The site on this target, a DUF5659 domain-containing protein from Hymenobacter, poses a mixed chemical problem. Its strands display aromatic and aliphatic side chains, while arginines and acidic residues lie close by. A binder has to cover the greasy surface without burying charges that have no partner.

Target sequence: MSAFYQPTAELLLALGFTRFASPPRQARFSRPSACGLETIVLYDDGELTLLENVDSQLLYSFQGRLASEAEFRVLLRQVNWAAEG

The starting binder is an antibody Fv with heavy and light variable domains: VH: DVQLQESGPSLVKPSQTLSLTCSVTGDSISGKFWSWIRKFPGNRLEYMGYVKSEETTFYNPSLKSRISITRDTSKNQYYLDLNSVTTEDTATYYCANISLEYWGQGTLVTVSA VL: DIVLTQSPATLSVTPGNSVSLSCRASQSVEFFLHWYQQKSHESPRLLIKYIAIRQSGIPSRFSGSGSGTDFTLSINSVETEDFGMYFCQQGLNDHLTFGGGTKLEIK

The two are predicted to dock like this:
Amino acid sequence: MSAFYQPTAELLLALGFTRFASPPRQARFSRPSACGLETIVLYDDGELTLLENVDSQLLYSFQGRLASEAEFRVLLRQVNWAAEG
Amino acid sequence: DVQLQESGPSLVKPSQTLSLTCSVTGDSISGKFWSWIRKFPGNRLEYMGYVKSEETTFYNPSLKSRISITRDTSKNQYYLDLNSVTTEDTATYYCANISLEYWGQGTLVTVSA
Amino acid sequence: DIVLTQSPATLSVTPGNSVSLSCRASQSVEFFLHWYQQKSHESPRLLIKYIAIRQSGIPSRFSGSGSGTDFTLSINSVETEDFGMYFCQQGLNDHLTFGGGTKLEIK
């Protein structure tokens, strides 16, 4: 399988994400942020997309593959800091 | 890094089955989703469907009774079978990964009597 | 089917000028809207995912915007290598659909 880290649904739920309408080819999660909406889209090949939108404007995005949960948690902190601006 | 290549006949007679192979190198096809797309004369693109494993497929409703997408993990290949073709199935056929980031070069299939 | 309507069908531009290409969806596709370039005798090339995320190797002169049903691909200071077809594609569900394309050609 992929050598890349992908967060589990359990972890994302624990972090306040809610799963929303997802086709079989990907998993989709979102949560409220301080001023908008944070969305994660996961493909089975390990690709992760994270979006932070406020009033239909994209404030921050990440797309890539992660090596560990520690990297994922760093990513979430970076997005939160960017969104507070 | 991932490469896909289509192969199969370039000419098919009406009512026959169009059968194409996608050979994948640089990654294993097992456990992942793989797509077929076609482009008609006039630049219209149509998503045909995907296969992940024997248990999970998607077929475009416009093709549902005629299409089958299968795979052979030992050969690292996946396949398109389109039954009962007509001249309206003349198109360039592409294989691609699920995110449509990596595409084969495409193969033109002409359906003609 | 979710229909994507692209306009204009053809866009003639002098290199160095900027252009905007429109894609409108028959219903909301949220942010599951992507853009491709296809040059003659080549396979489609993914430019932008999720409205605005430029893919690796795509020049910064390409940018995307929009939401819901109304989306725009912008090309600032068009270069000669940019001429070709541009397609939008929605991925809201498994029945992926493409727009009819905009041809970008030299004026």

Residues are numbered sequentially along each chain, not by an antibody scheme. Binder positions are called heavy or light, and all others belong to the target. Every structure and binding change here is computed rather than measured. Each round edits the reference, the best design so far.

At the start, the heavy chain meets the target loops around R25 and D44. The light chain covers the strand surface around L51, and its CDR-L3 backbone hydrogen-bonds to R25 and R28.

## Round 1: heavy K32R, heavy S99E and light E30D

As a result of heavy K32R, heavy S99E and light E30D, predicted affinity rises, and this design becomes the reference. In CDR-H3, heavy S99 only rested against Y43. Glutamate keeps that contact and adds a salt bridge to R25 and a hydrogen bond to Q26. In CDR-H1, heavy R32 touches both D44 and D45, where lysine reached only D45. Light E30 in CDR-L1 grazed F20, and the shorter aspartate has no lasting contact.

Elsewhere, light Y50 gains a hydrogen bond to Y43, the heavy F33 backbone gains one to D44, and light A52 meets L58. Salt bridges from heavy K52 to D44 and light K49 to E47 disappear. Charge complementarity is a plausible explanation for the gain, but no single edit can take the credit.

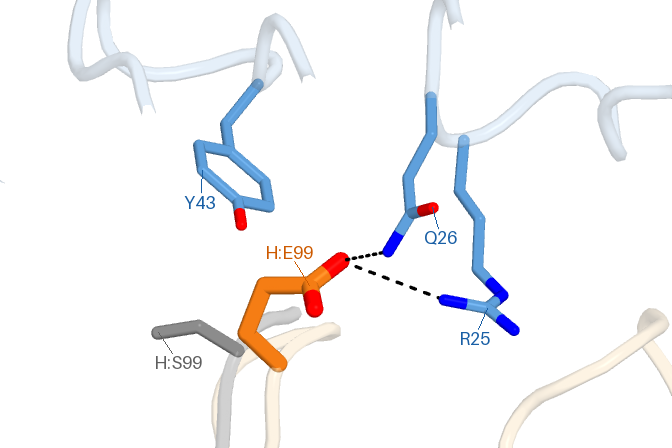
Heavy S99E beside R25, Q26 and Y43, with the old side chain gray, the new one orange and target residues blue. These views use one predicted model apiece and draw its polar contacts as dashes; the description keeps to bonds found in a majority of the models.

## Round 2: heavy G31R, light Y50R and light I53F

For the variant with heavy G31R, light Y50R and light I53F, the interface is predicted to bind far worse. The model cannot place this binder reliably, so only the old contacts can guide us. Heavy G31 in CDR-H1 brushed D44. In CDR-L2, light Y50 bonded to Y43 and covered T49 and L51, while light I53 lay against L51, L58, S61 and Q63. Arginine may suit that largely uncharged surface poorly, but any of the edits could be responsible.

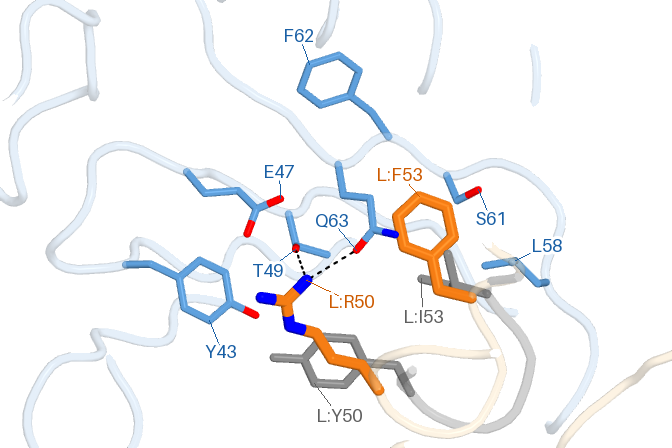
Light Y50R and I53F with Y43, E47, T49, L58, S61, F62 and Q63.

## Round 3: heavy R32G

Here is the call for heavy R32G: predicted binding is sharply down. Arginine lay against the acidic pair D44 and D45, and with glycine no dependable complex emerges. Removing the side chain gives up both contact and favorable charge, and may also loosen CDR-H1.

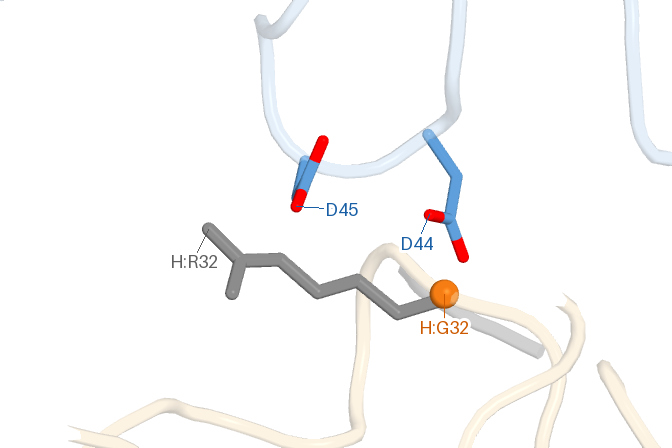
Heavy R32G near D44 and D45, with the variant laid onto the reference pose.

## Round 4: light Y50Q

For the binder carrying light Y50Q, the modelled association is strongly disfavored relative to the reference. The pose becomes uncertain. Glutamine can form hydrogen bonds, but it probably cannot replace a ring that spreads over T49 and L51 while holding a hydroxyl toward Y43.

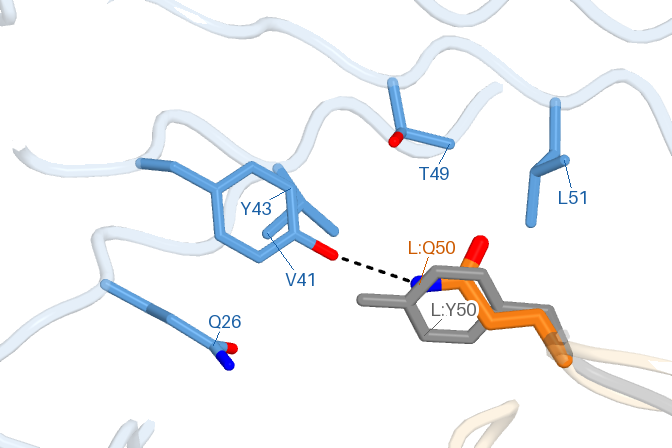
Light Y50Q among Q26, V41, Y43, T49 and L51.

## Round 5: heavy K52Y

Here's what heavy K52Y does to this binder: it lowers predicted affinity. This CDR-H2 lysine has had no persistent contact since round 1, and tyrosine makes none either. Light A52 loses L58, while light Y50 settles closer against Y43 and light D94 meets P23. These distant shifts do not clearly explain the decline.

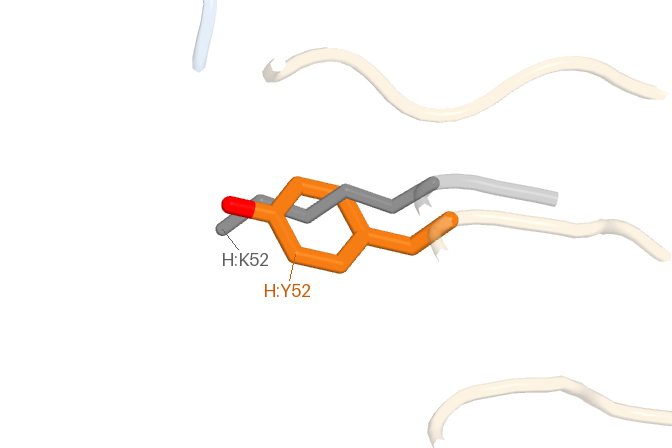
Heavy K52Y, with no target residue close enough to draw.

## Round 6: light G91T

Light G91T is predicted to weaken binding greatly. This CDR-L3 glycine hydrogen-bonds through its backbone to R25 and R28, and the threonine variant finds no trustworthy pose. A branched side chain may crowd the arginines or bend the backbone away from them. Even a backbone contact can depend on the residue's identity.

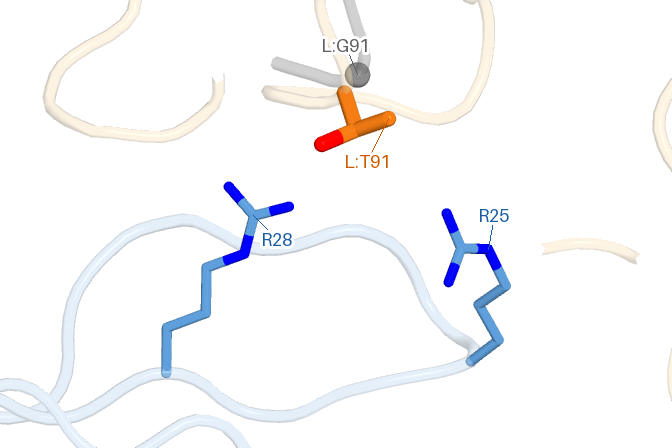
Light G91T beside R25 and R28.

## Round 7: light Y50E

As a result of light Y50E, predicted affinity falls steeply. Again the binding geometry is unresolved. Glutamate removes the ring from T49 and L51 and would be costly to bury there. Since neutral glutamine also fares badly, losing the tyrosine is the likelier common cause than gaining a charge.

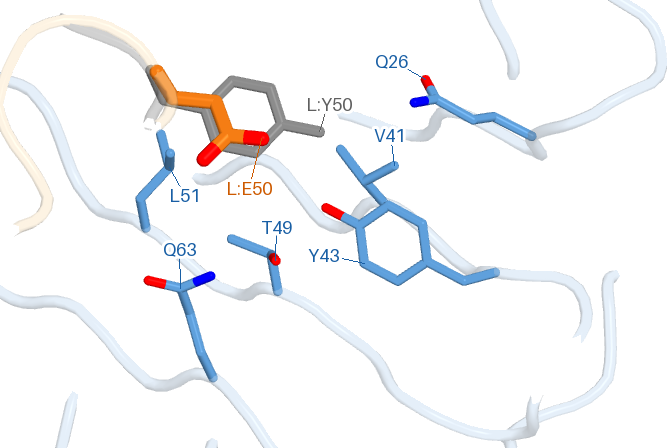
Light Y50E laid onto the reference pose, near Q26, V41, Y43, T49, L51 and Q63.

## Round 8: light F32H

For the light F32H variant, the computed interface binds much worse. In CDR-L1, light F32 sits against F20 and R28, where a phenyl ring suits both an aromatic neighbor and arginine's flat, charged end. Histidine yields no reliable placement, perhaps because its ring is smaller and more polar.

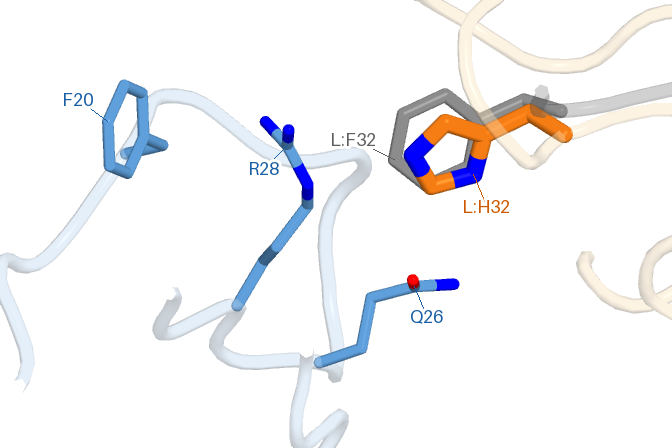
Light F32H with F20, Q26 and R28.

## Round 9: light F32I

Here is the call for light F32I: expected binding is far down. The model again fails to settle on a complex. Isoleucine is hydrophobic but lacks a flat face for F20 and R28, which suggests that greasiness alone is insufficient.

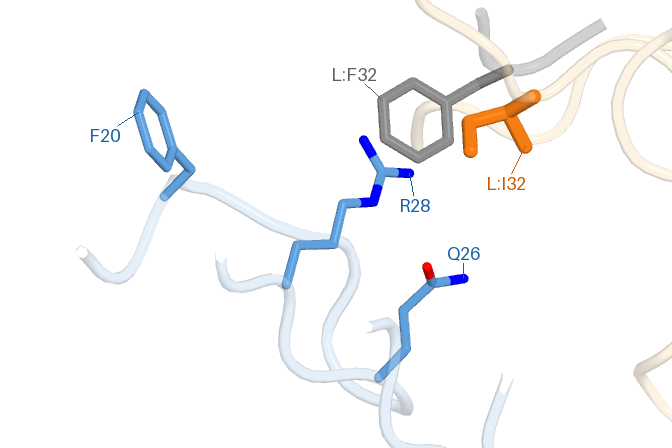
Light F32I with F20, Q26 and R28.

## Round 10: light F32K

For the binder carrying light F32K, predicted association is much less favorable than for the reference. No convincing pose remains. Lysine would put a positive charge beside R28, although the uncharged replacements suggest that losing the phenyl ring is damaging enough.

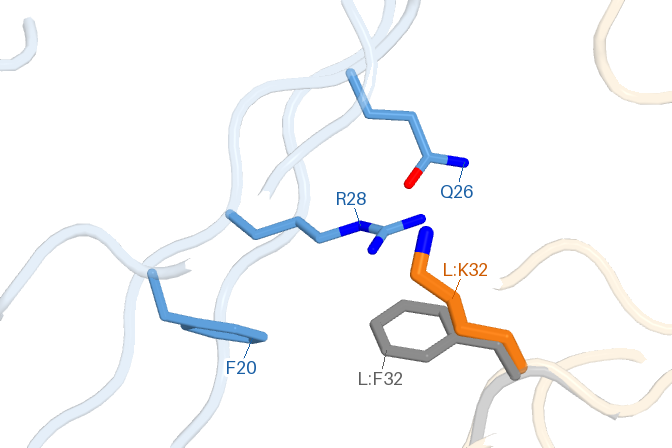
Light F32K laid onto the reference pose, near F20, Q26 and R28.

## Round 11: heavy I98S

Here's what heavy I98S does: it raises predicted affinity, and the variant becomes the reference. This CDR-H3 isoleucine leaned on R25. Serine keeps that contact and adds a hydrogen bond to D44, while neighboring heavy E99 fits more closely against Q26. Between two charged target residues, a small hydroxyl seems more useful than hydrocarbon bulk.

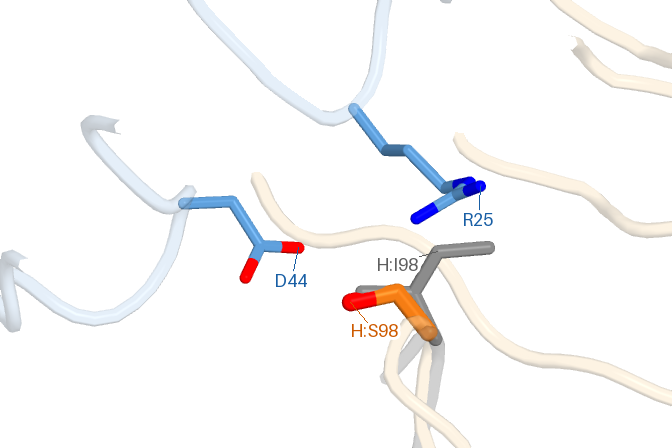
Heavy I98S with R25 and D44.

## Round 12: light F32A

Light F32A greatly weakens predicted binding. This time there is a pose to inspect. Alanine leaves F20 and only skims R28. Light F31 picks up F20, but light G91 and N93 lose their backbone hydrogen bonds to R25. The phenyl ring may therefore support the neighboring CDR-L3 network as well as making its own contacts.

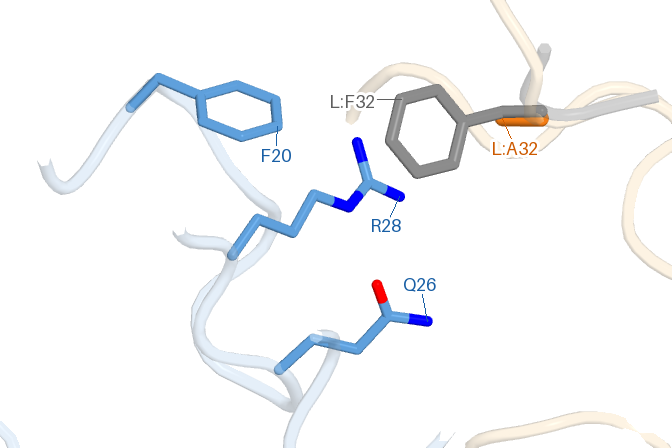
Light F32A with F20, Q26 and R28.

## Round 13: light A52W

As a result of light A52W, the binder gains predicted affinity, and the edit is carried forward. This CDR-L2 alanine touched only L58. Tryptophan extends the contact to N53 and S56 and hydrogen-bonds to the S56 backbone. Light S67 in the framework also meets S56, although light I53 loses L51. There appears to be room here for a broad ring with its own hydrogen-bond donor.

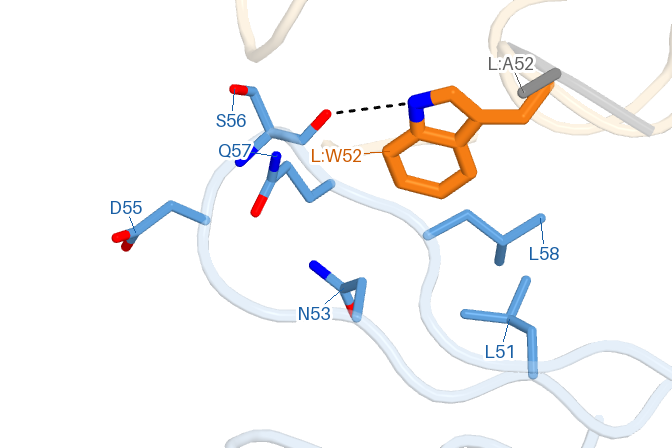
Light A52W with L51, N53, D55, S56, Q57 and L58.

## Round 14: light L92F

For the light L92F variant, the interface is expected to bind about the same, so the reference stays. Both residues hydrogen-bond to R28 through the CDR-L3 backbone, and the ring adds no contact of its own. Light D94 comes to touch P23 without evident benefit.

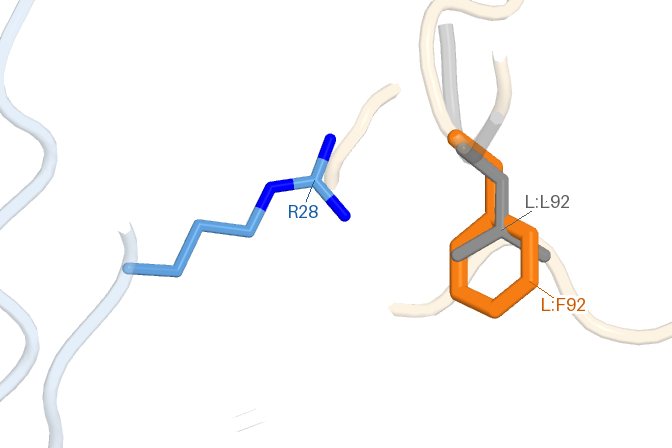
Light L92F beside R28.

## Round 15: heavy F33M

Here is the call for heavy F33M: predicted binding is essentially flat, and the edit is not kept. Methionine preserves this CDR-H1 position's contacts with P24 and R25 and its backbone hydrogen bond to D44. It gives up the ring's contact with D44, while light D94 meets P24. A flexible hydrophobic side chain apparently serves about as well here.

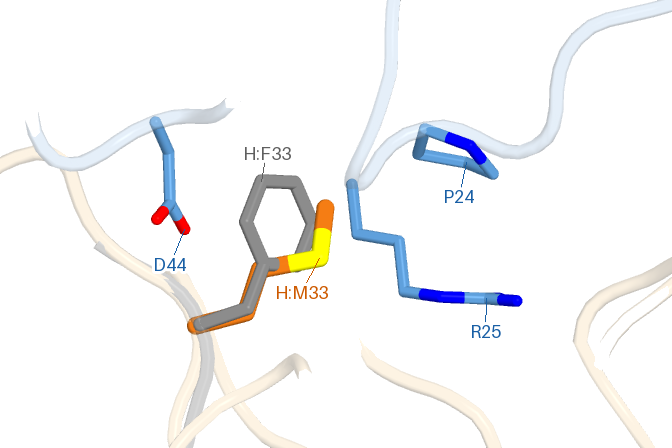
Heavy F33M with P24, R25 and D44.

## Round 16: light K49I

For the binder carrying light K49I, the modelled association is heavily disfavored against the reference. This framework lysine lies along Y43, whereas isoleucine only grazes Q63. Hydrogen bonds from heavy S98 to D44 and light G91 to R25 vanish, as does the light S67 contact with S56. The shorter, branched side chain seems to unsettle the fit across both chains.

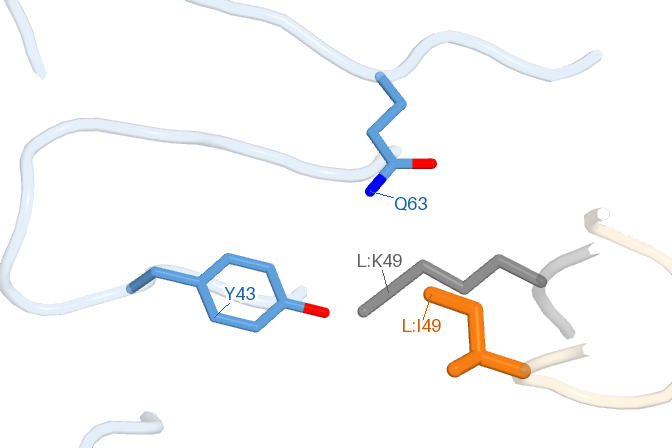
Light K49I with Y43 and Q63.

## Round 17: light L92V

Here's what light L92V does: it leaves predicted affinity about unchanged, and the reference stands. Valine keeps the backbone hydrogen bond to R28, as leucine and phenylalanine do. The side chain appears to matter little among these hydrophobic residues.

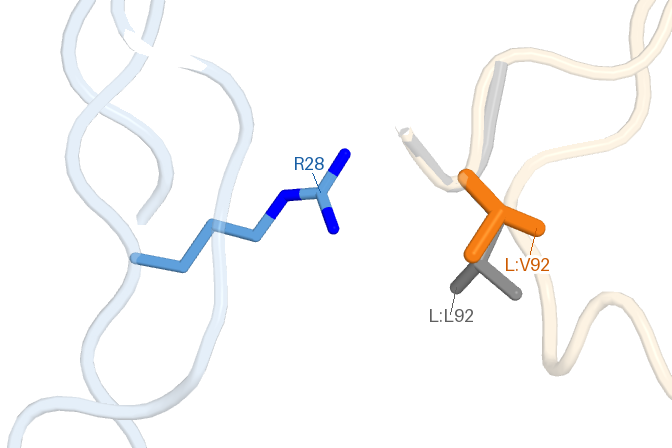
Light L92V beside R28.

## What the target wants

The best design comes from round 13 and carries heavy K32R, I98S and S99E with light E30D and A52W. It is predicted to bind far better than the start, with a confidently modelled interface.

Final sequence: VH: DVQLQESGPSLVKPSQTLSLTCSVTGDSISGRFWSWIRKFPGNRLEYMGYVKSEETTFYNPSLKSRISITRDTSKNQYYLDLNSVTTEDTATYYCANSELEYWGQGTLVTVSA VL: DIVLTQSPATLSVTPGNSVSLSCRASQSVDFFLHWYQQKSHESPRLLIKYIWIRQSGIPSRFSGSGSGTDFTLSINSVETEDFGMYFCQQGLNDHLTFGGGTKLEIK

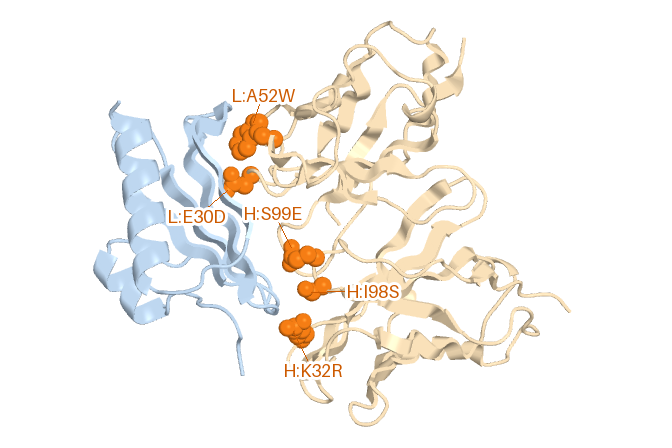
The final complex, with the target pale blue, the binder pale orange and side chains that differ from the start as orange spheres.

On the light chain, the predictions favor aromatics in specific places: F32 against F20 and R28, Y50 over Y43, T49 and L51, and W52 beside N53, S56 and L58. They also favor the long lysine at light 49 and glycine at light 91, within the backbone stretch that holds R25 and R28.

On the heavy chain, they favor polar partners for the charged loops: R32 by D44 and D45, a small hydroxyl at 98 for D44, and E99 toward R25 and Q26, although R32 and E99 were only introduced together. Heavy 33 and light 92 tolerate the hydrophobic alternatives tried.

The changes to avoid, by these predictions, are replacing the rings at light 32 or 50, putting branched side chains at light 49 or 91, stripping the side chain from heavy 32, and placing tyrosine at heavy 52.